# Editing a minibinder against a PIN family protein

The target was a putative toxin-antitoxin system toxin component of the PIN family, from unclassified Anaerolineae.

Target sequence: MGRTNLPTRRSKPKYRQSGGKNNMLIVLDTNVLISGLLNPNGVPGQIVKQVLARVIRLAVDRRILGEYHAVTERPHLKINPLDRQTTLAAIDASSLRTDSQPLDLSPKDVIDPKDLPFAEVAVASHAQFLVTGNRKHFGFMQRFNIPVLSPAEFIEKIQDDKIEG

Starting binder: MRRRRLSRRERRKEREKRRKEKPLYRKFYRLFRGIHAAADAGELSPKQAQKAFLAAVSLQKALLRAIAEAFA

Predicted structure:
Amino acid sequence: MGRTNLPTRRSKPKYRQSGGKNNMLIVLDTNVLISGLLNPNGVPGQIVKQVLARVIRLAVDRRILGEYHAVTERPHLKINPLDRQTTLAAIDASSLRTDSQPLDLSPKDVIDPKDLPFAEVAVASHAQFLVTGNRKHFGFMQRFNIPVLSPAEFIEKIQDDKIEG
Amino acid sequence: MRRRRLSRRERRKEREKRRKEKPLYRKFYRLFRGIHAAADAGELSPKQAQKAFLAAVSLQKALLRAIAEAFA
């Protein structure tokens, strides 16, 4: 029973998302990463653990990775340095590196220009979610069909999808 | 008093610590990449890849702890 020569016209997304059981692709706001490193047993910490377990994959670019490294190094945040280094090495190695383009936005849409890399990467990577504690800054994402969820909403969503968790 | 000397000594310790940490970071970066690639190729199941990734995280943390203790 051989494999048939099926037409190879199957258009696949660039990311390997085929269901809810494999790597889910998201864009993660830096503040959620910080919160997860500060409180590993809280909701943001659960998200970081799932990244480290390869349940969740992050989409990033150079700007986002640079921000992750710079902000988590700040001494006043009191992030555990061992947790920081291990988490950043895993993120650097396992994240989907994304080339993006500026979004078609009016100046009124952009509350904080520092949010743009996250939005741009989310659209370009076809991320399933953008996860942030500051959802009001990303109202314009509705036009690009990328759901924006708080950490709590995100964890609830993936737990409901798994059922029987 | 000798505040200048303590500050220079502390900076020297920090440079030495970073010198040891940088090669470790690169080694674990390559290890994580290898696990990810093996999972993508189907050589590891998702569950096997998860276990391997978490084990590598734990090992890196233990080695970083050993370095930190040497410079405490």

All structures and binding effects here are computed predictions that only experiments could confirm.

## 1. E21R+D40E+A49N+K61E

E21R+D40E+A49N+K61E came out far behind the starting design in the prediction, and could not be placed reliably. Binder K61 had formed a salt bridge with target D83, so glutamate there plausibly turned attraction into repulsion, although the other edits may have contributed.

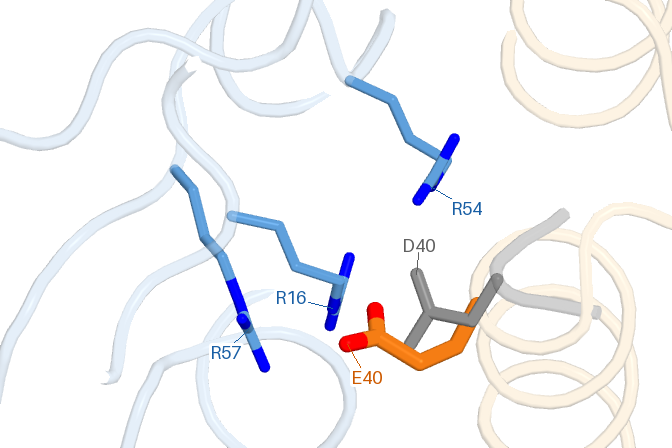
D40E overlaid on the earlier pose, with the old side chain gray, the new one orange, and target R16, R54 and R57 blue. The close-ups each come from a single predicted structure, whose polar contacts are dashed; only those that persist from model to model count as bonds in the text.

## 2. Y29L+F32Q+D40E+F53P

Y29L+F32Q+D40E+F53P was also a large predicted loss, leaving the binding mode uncertain. It removed aromatic rings that had covered target L52, R54 and the helical surface from A89 to S94. Proline may also have distorted the binder's second helix.

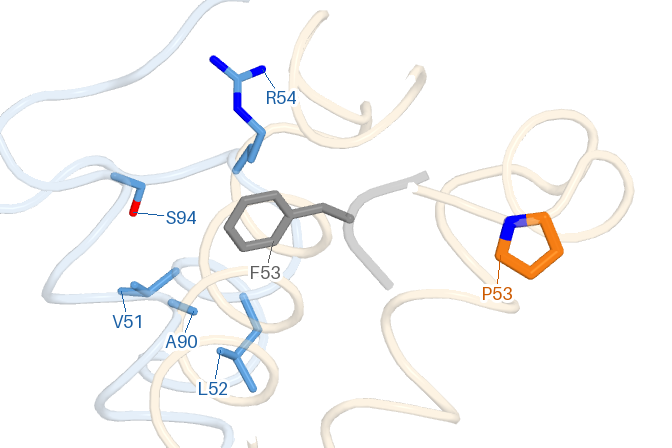
F53P overlaid on the earlier pose, near target L52, R54, A90 and S94.

## 3. A49L+L54I+Q60L+R65A

A49L+L54I+Q60L+R65A was far inferior by the score. The original side chains, all on the second helix, had rested against target R54, L52, A53, T86 and L82. With no dependable model of the new complex, the damage could not be traced to one edit.

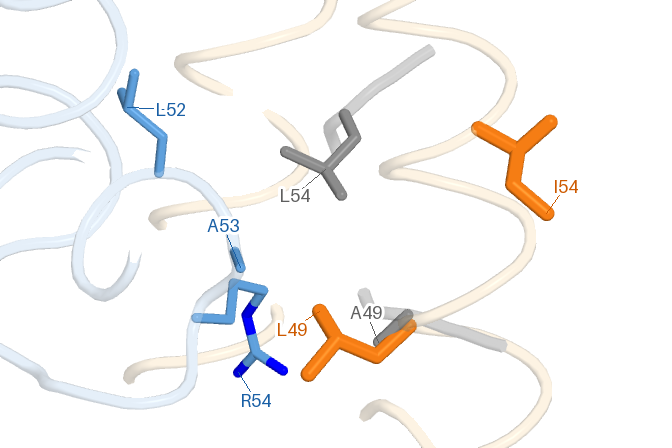
L54I and A49L overlaid on the earlier pose, beside target L52, A53 and R54.

## 4. V57A+A68H

V57A+A68H increased predicted affinity and became the working design. Binder A68 had made no lasting contact, whereas the longer histidine reached target P81 and L82. V57A gave up packing against target L52 and only grazed T86. The added reach seemed the likelier benefit, but neither edit was tested alone.

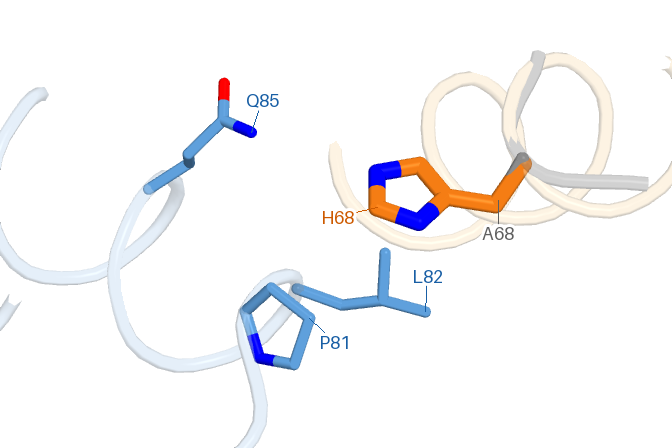
A68H beside target P81, L82 and Q85.

## 5. Y29R+F32H

Y29R+F32H fell far behind the working design in the prediction. Both old rings, on the first helix, had lain against the target helix around A93. Binder H32 now hydrogen-bonded to target R54, but R29 only brushed target A93, and binder Y25 lost its bonds to the target backbone. The new contacts apparently did not repay those losses.

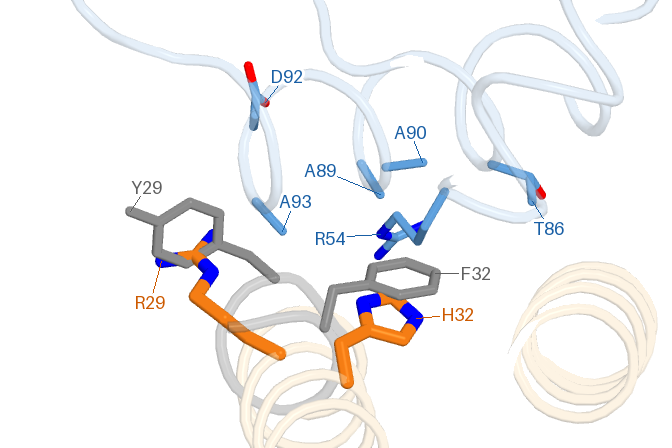
F32H and Y29R with target R54, A89, A90, D92 and A93.

## 6. R2S+F32H+Q50H+Q60Y

R2S+F32H+Q50H+Q60Y was superior by the score and was carried forward. In a shifted pose, H32 lay against target A93 and S94, H50 met target V55 while keeping the backbone bond to A53, and Y60 spanned target T86 and A89. Binder F28 settled onto target A89 and A90, although R18 lost its salt bridge to target E73. Binder S2 stayed outside the interface. Flat rings plausibly suited this alanine-rich surface, but the credit belonged to the set.

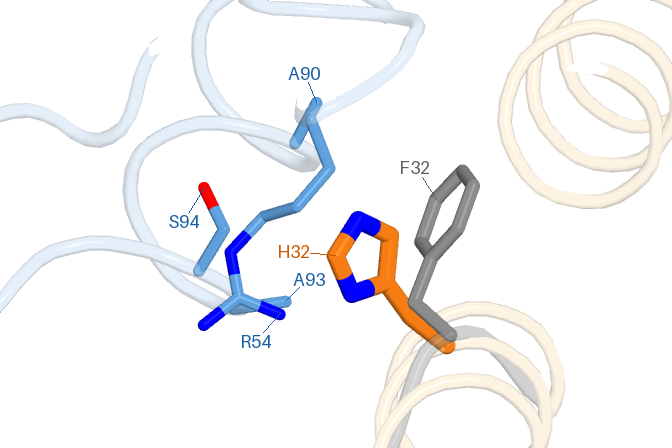
F32H near target R54, A90, A93 and S94, with the old binder overlaid on the new pose.

## 7. Y29R+L59S

Predicted affinity decreased with Y29R+L59S. Arginine kept the tyrosine's contact with target A93, but binder Y25 lost its hydrogen bond to target D92. Position 59 did not engage the target in either form, so any harm from serine may have come through a less stable binder helix.

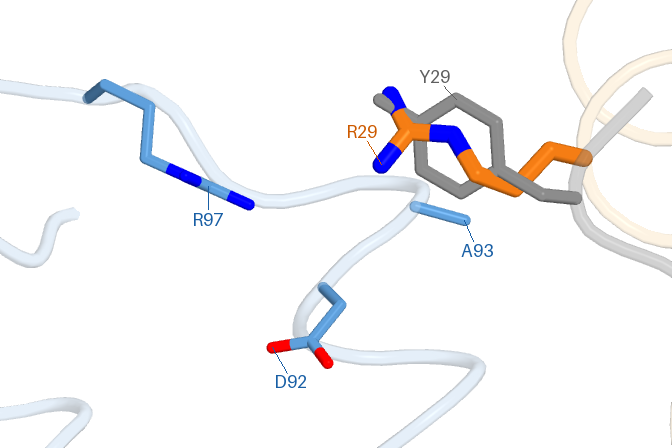
Y29R beside target D92, A93 and R97.

## 8. H36A+L64A

H36A+L64A came out about level in the prediction and was not kept. The alanines gave up a hydrogen bond to target R54 and most of their positions' packing against target R54 and Q85. Binder E21 also released target Q85, but binder Y60 gained packing and a hydrogen bond there, perhaps compensating.

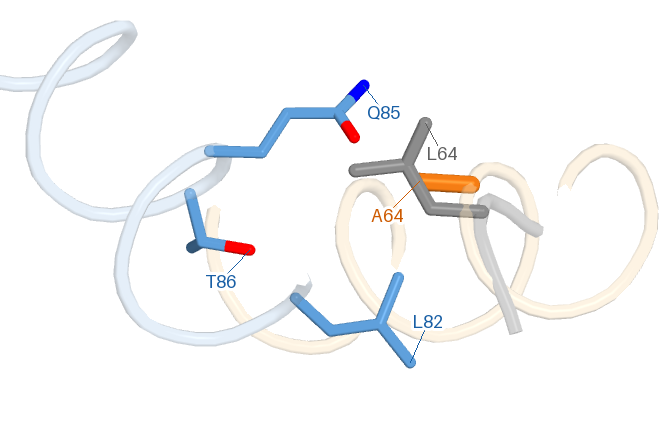
L64A beside target L82, Q85 and T86.

## 9. H32F+A41R+H50Q+H68E

H32F+A41R+H50Q+H68E brought a large predicted loss. The pose moved, and the restored F32 took over target A89 and A90 from binder F28. Q50 let go of target V55, E68 lost target L82 and Q85, and binder R41 found no partner. The cost could have arisen at several of these sites.

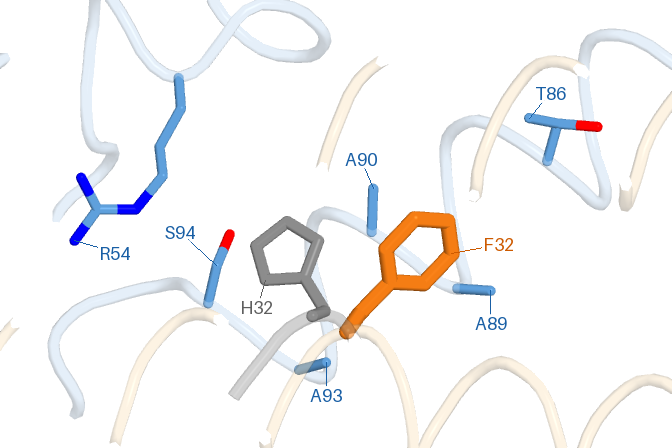
H32F with target A89, A90, A93 and S94.

## 10. R33H+H50D

R33H+H50D left predicted affinity about unchanged and was set aside. As the pose adjusted, H33 bonded to the backbone of target A93. D50 exchanged the histidine's contacts with target A53 and V55 for a salt bridge to target K21. Overall, it seemed an even trade.

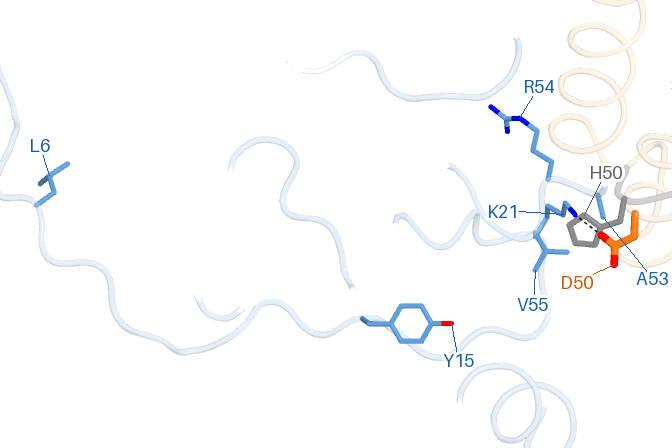
H50D with target K21, A53, R54 and V55.

## 11. D40E+Y60Q

D40E+Y60Q was far inferior by the score. Either acid at position 40 only skimmed target Y15. Glutamine at 60 retained target T86 but no longer reached A89, and binder F28 lost its packing too. This suggested that tyrosine supported the surrounding interface, though a cost from D40E could not be excluded.

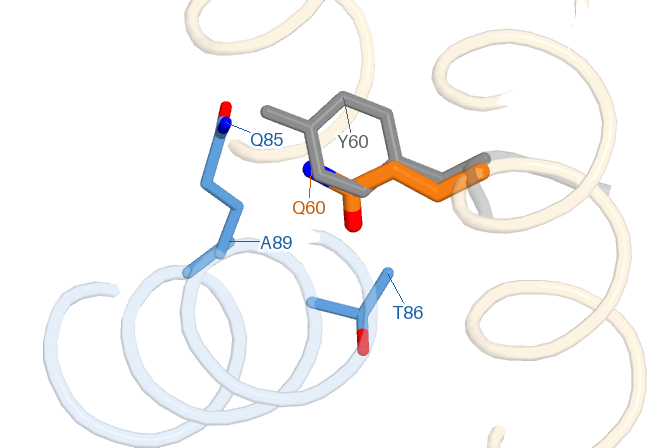
Y60Q beside target Q85, T86 and A89.

## 12. Y29R+A39I+A49E+F53Y

Predicted affinity decreased sharply with Y29R+A39I+A49E+F53Y. Y53 added a hydrogen bond to target R54, but the binder shifted, position 29 left target A93, and Y25 lost target A89 and D92. Binder I39 and E49 offered little or no contact. Disruption along the first helix may have outweighed the new bond.

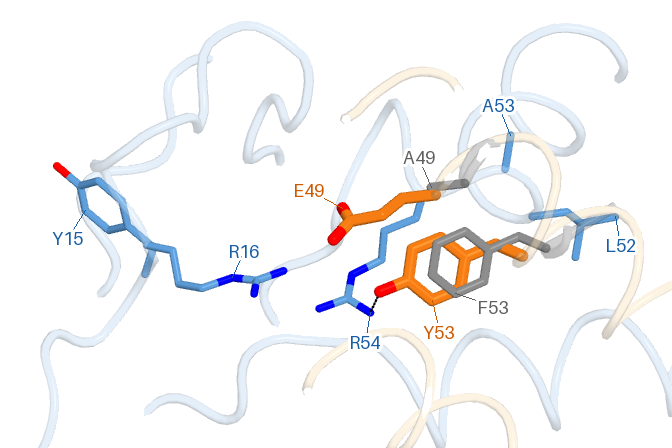
F53Y and A49E near target L52, A53 and R54.

## 13. E21R+R33H

E21R+R33H was roughly equal by the score and was not adopted. H33 again bonded to the backbone of target A93. Perhaps offsetting this, binder positions 21 and 68 lost their hydrogen bonds to target Q85, and H68 came away from target L82.

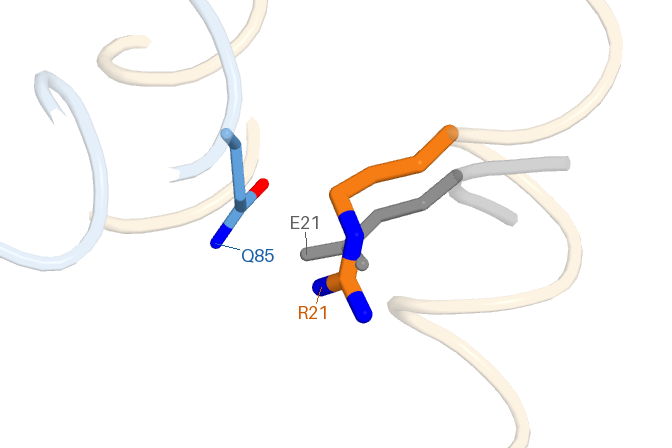
E21R beside target Q85.

## 14. A49V+Y60W

A49V+Y60W came out far behind in the prediction, with no trustworthy placement. Tryptophan may have been too bulky for the tyrosine's seat on target T86 and A89. Alternatively, branched valine may have fitted poorly where binder A49 had just reached target A53.

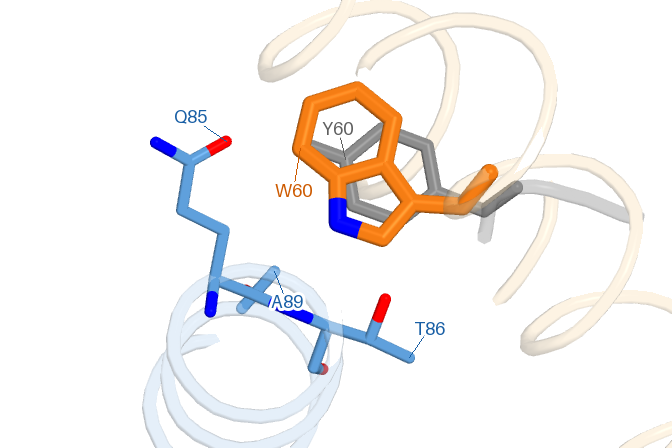
Y60W with target Q85, T86 and A89.

## 15. F28K+L44Y+Y60F+L64I

F28K+L44Y+Y60F+L64I gave a large predicted loss and no well-defined complex. Lysine put a charge where F28 had covered target A89 and A90, probably a poor match for their methyl groups. With the loop edit L44Y and the edit against target Q85, L64I, also present, the value of Y60's hydroxyl remained unresolved.

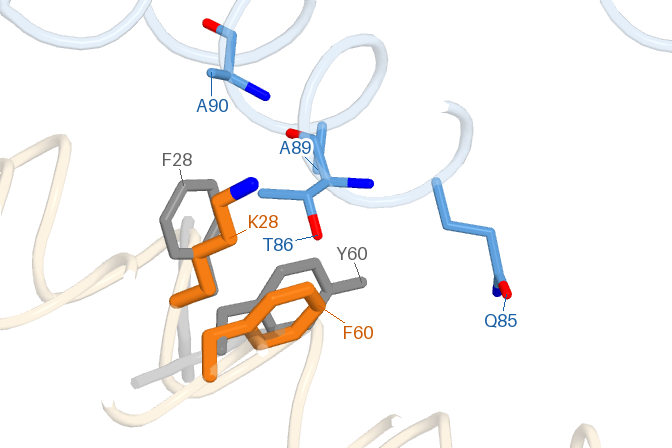
F28K and Y60F overlaid on the earlier pose, near target Q85, T86, A89 and A90.

## 16. R33Y+H68F

R33Y+H68F made little predicted difference, so the working design stood. In a shifted pose, Y33 had no stable partner, while F68 lay against target P81, L82 and Q85. Ring packing seemed able to stand in for the histidine's hydrogen bond.

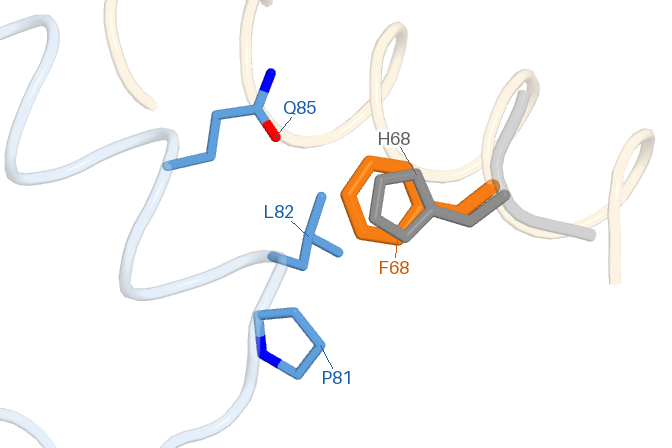
H68F beside target P81, L82 and Q85.

## 17. H32M+A41W

H32M+A41W was inferior by the score. Methionine contacted target A90 instead of A93 and S94, and W41 reached target P13. As the binder moved, F28 lost target A90 and K61 lost its packing on target T86. Either edit could have drawn the helices out of position.

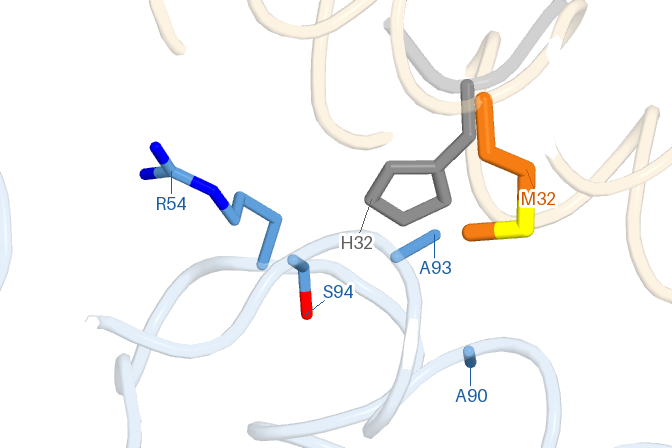
H32M with target R54, A90, A93 and S94.

## 18. Y29R+L63K

Y29R+L63K came out ahead in the prediction and became the working design. The contacts did not explain why: R29 kept target A93 but approached the like-charged target R97, Y25 lost its bond to target D92, and position 63 remained out of contact. Since Y29R+L59S had fallen behind on the same background, the companion edit apparently made the difference.

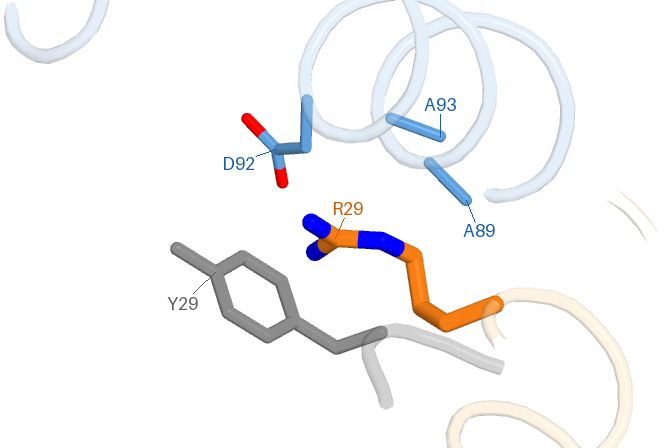
Y29R beside target A89, D92 and A93.

## The final design

The best design was variant 18, far superior to the start by the score. It carried R2S+Y29R+F32H+Q50H+V57A+Q60Y+L63K+A68H.

Final sequence: MSRRRLSRRERRKEREKRRKEKPLYRKFRRLHRGIHAAADAGELSPKQAHKAFLAAASLYKAKLRAIHEAFA

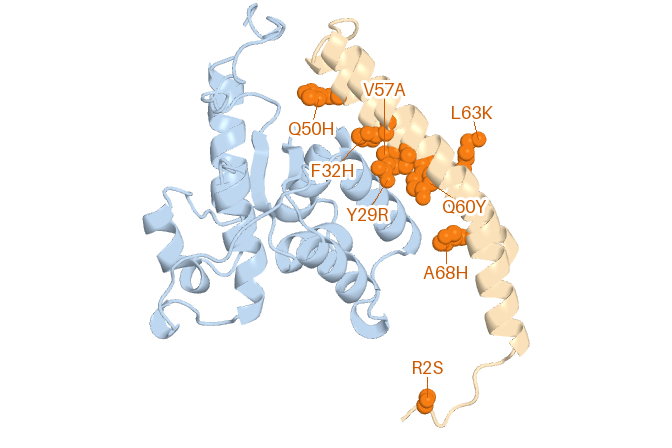
The final complex, with the target pale blue, the binder pale orange, and side chains that differ from the start as orange spheres.

## What this target wants from a binder

The predictions favored rings laid over the small side chains of the target helix: binder F28 on A89 and A90, binder H32 on A93 and S94, and binder Y60 on T86 and A89. A ring at binder 68, histidine or phenylalanine, suited target P81 and L82. Nearby, binder K61 supplied a positive charge for target D83, while nonpolar binder F53 and L54 covered the target patch around L52 to R54.

Binder positions 21, 33, 36, 50 and 64 accepted certain substitutions when other contacts formed. The predictions disfavored variants with a charge at 28, an acid at 61 or 68, proline at 53, a larger residue at 49, or a replacement for H32 or Y60. Each of those edits came with others, so these cautions remain inferences.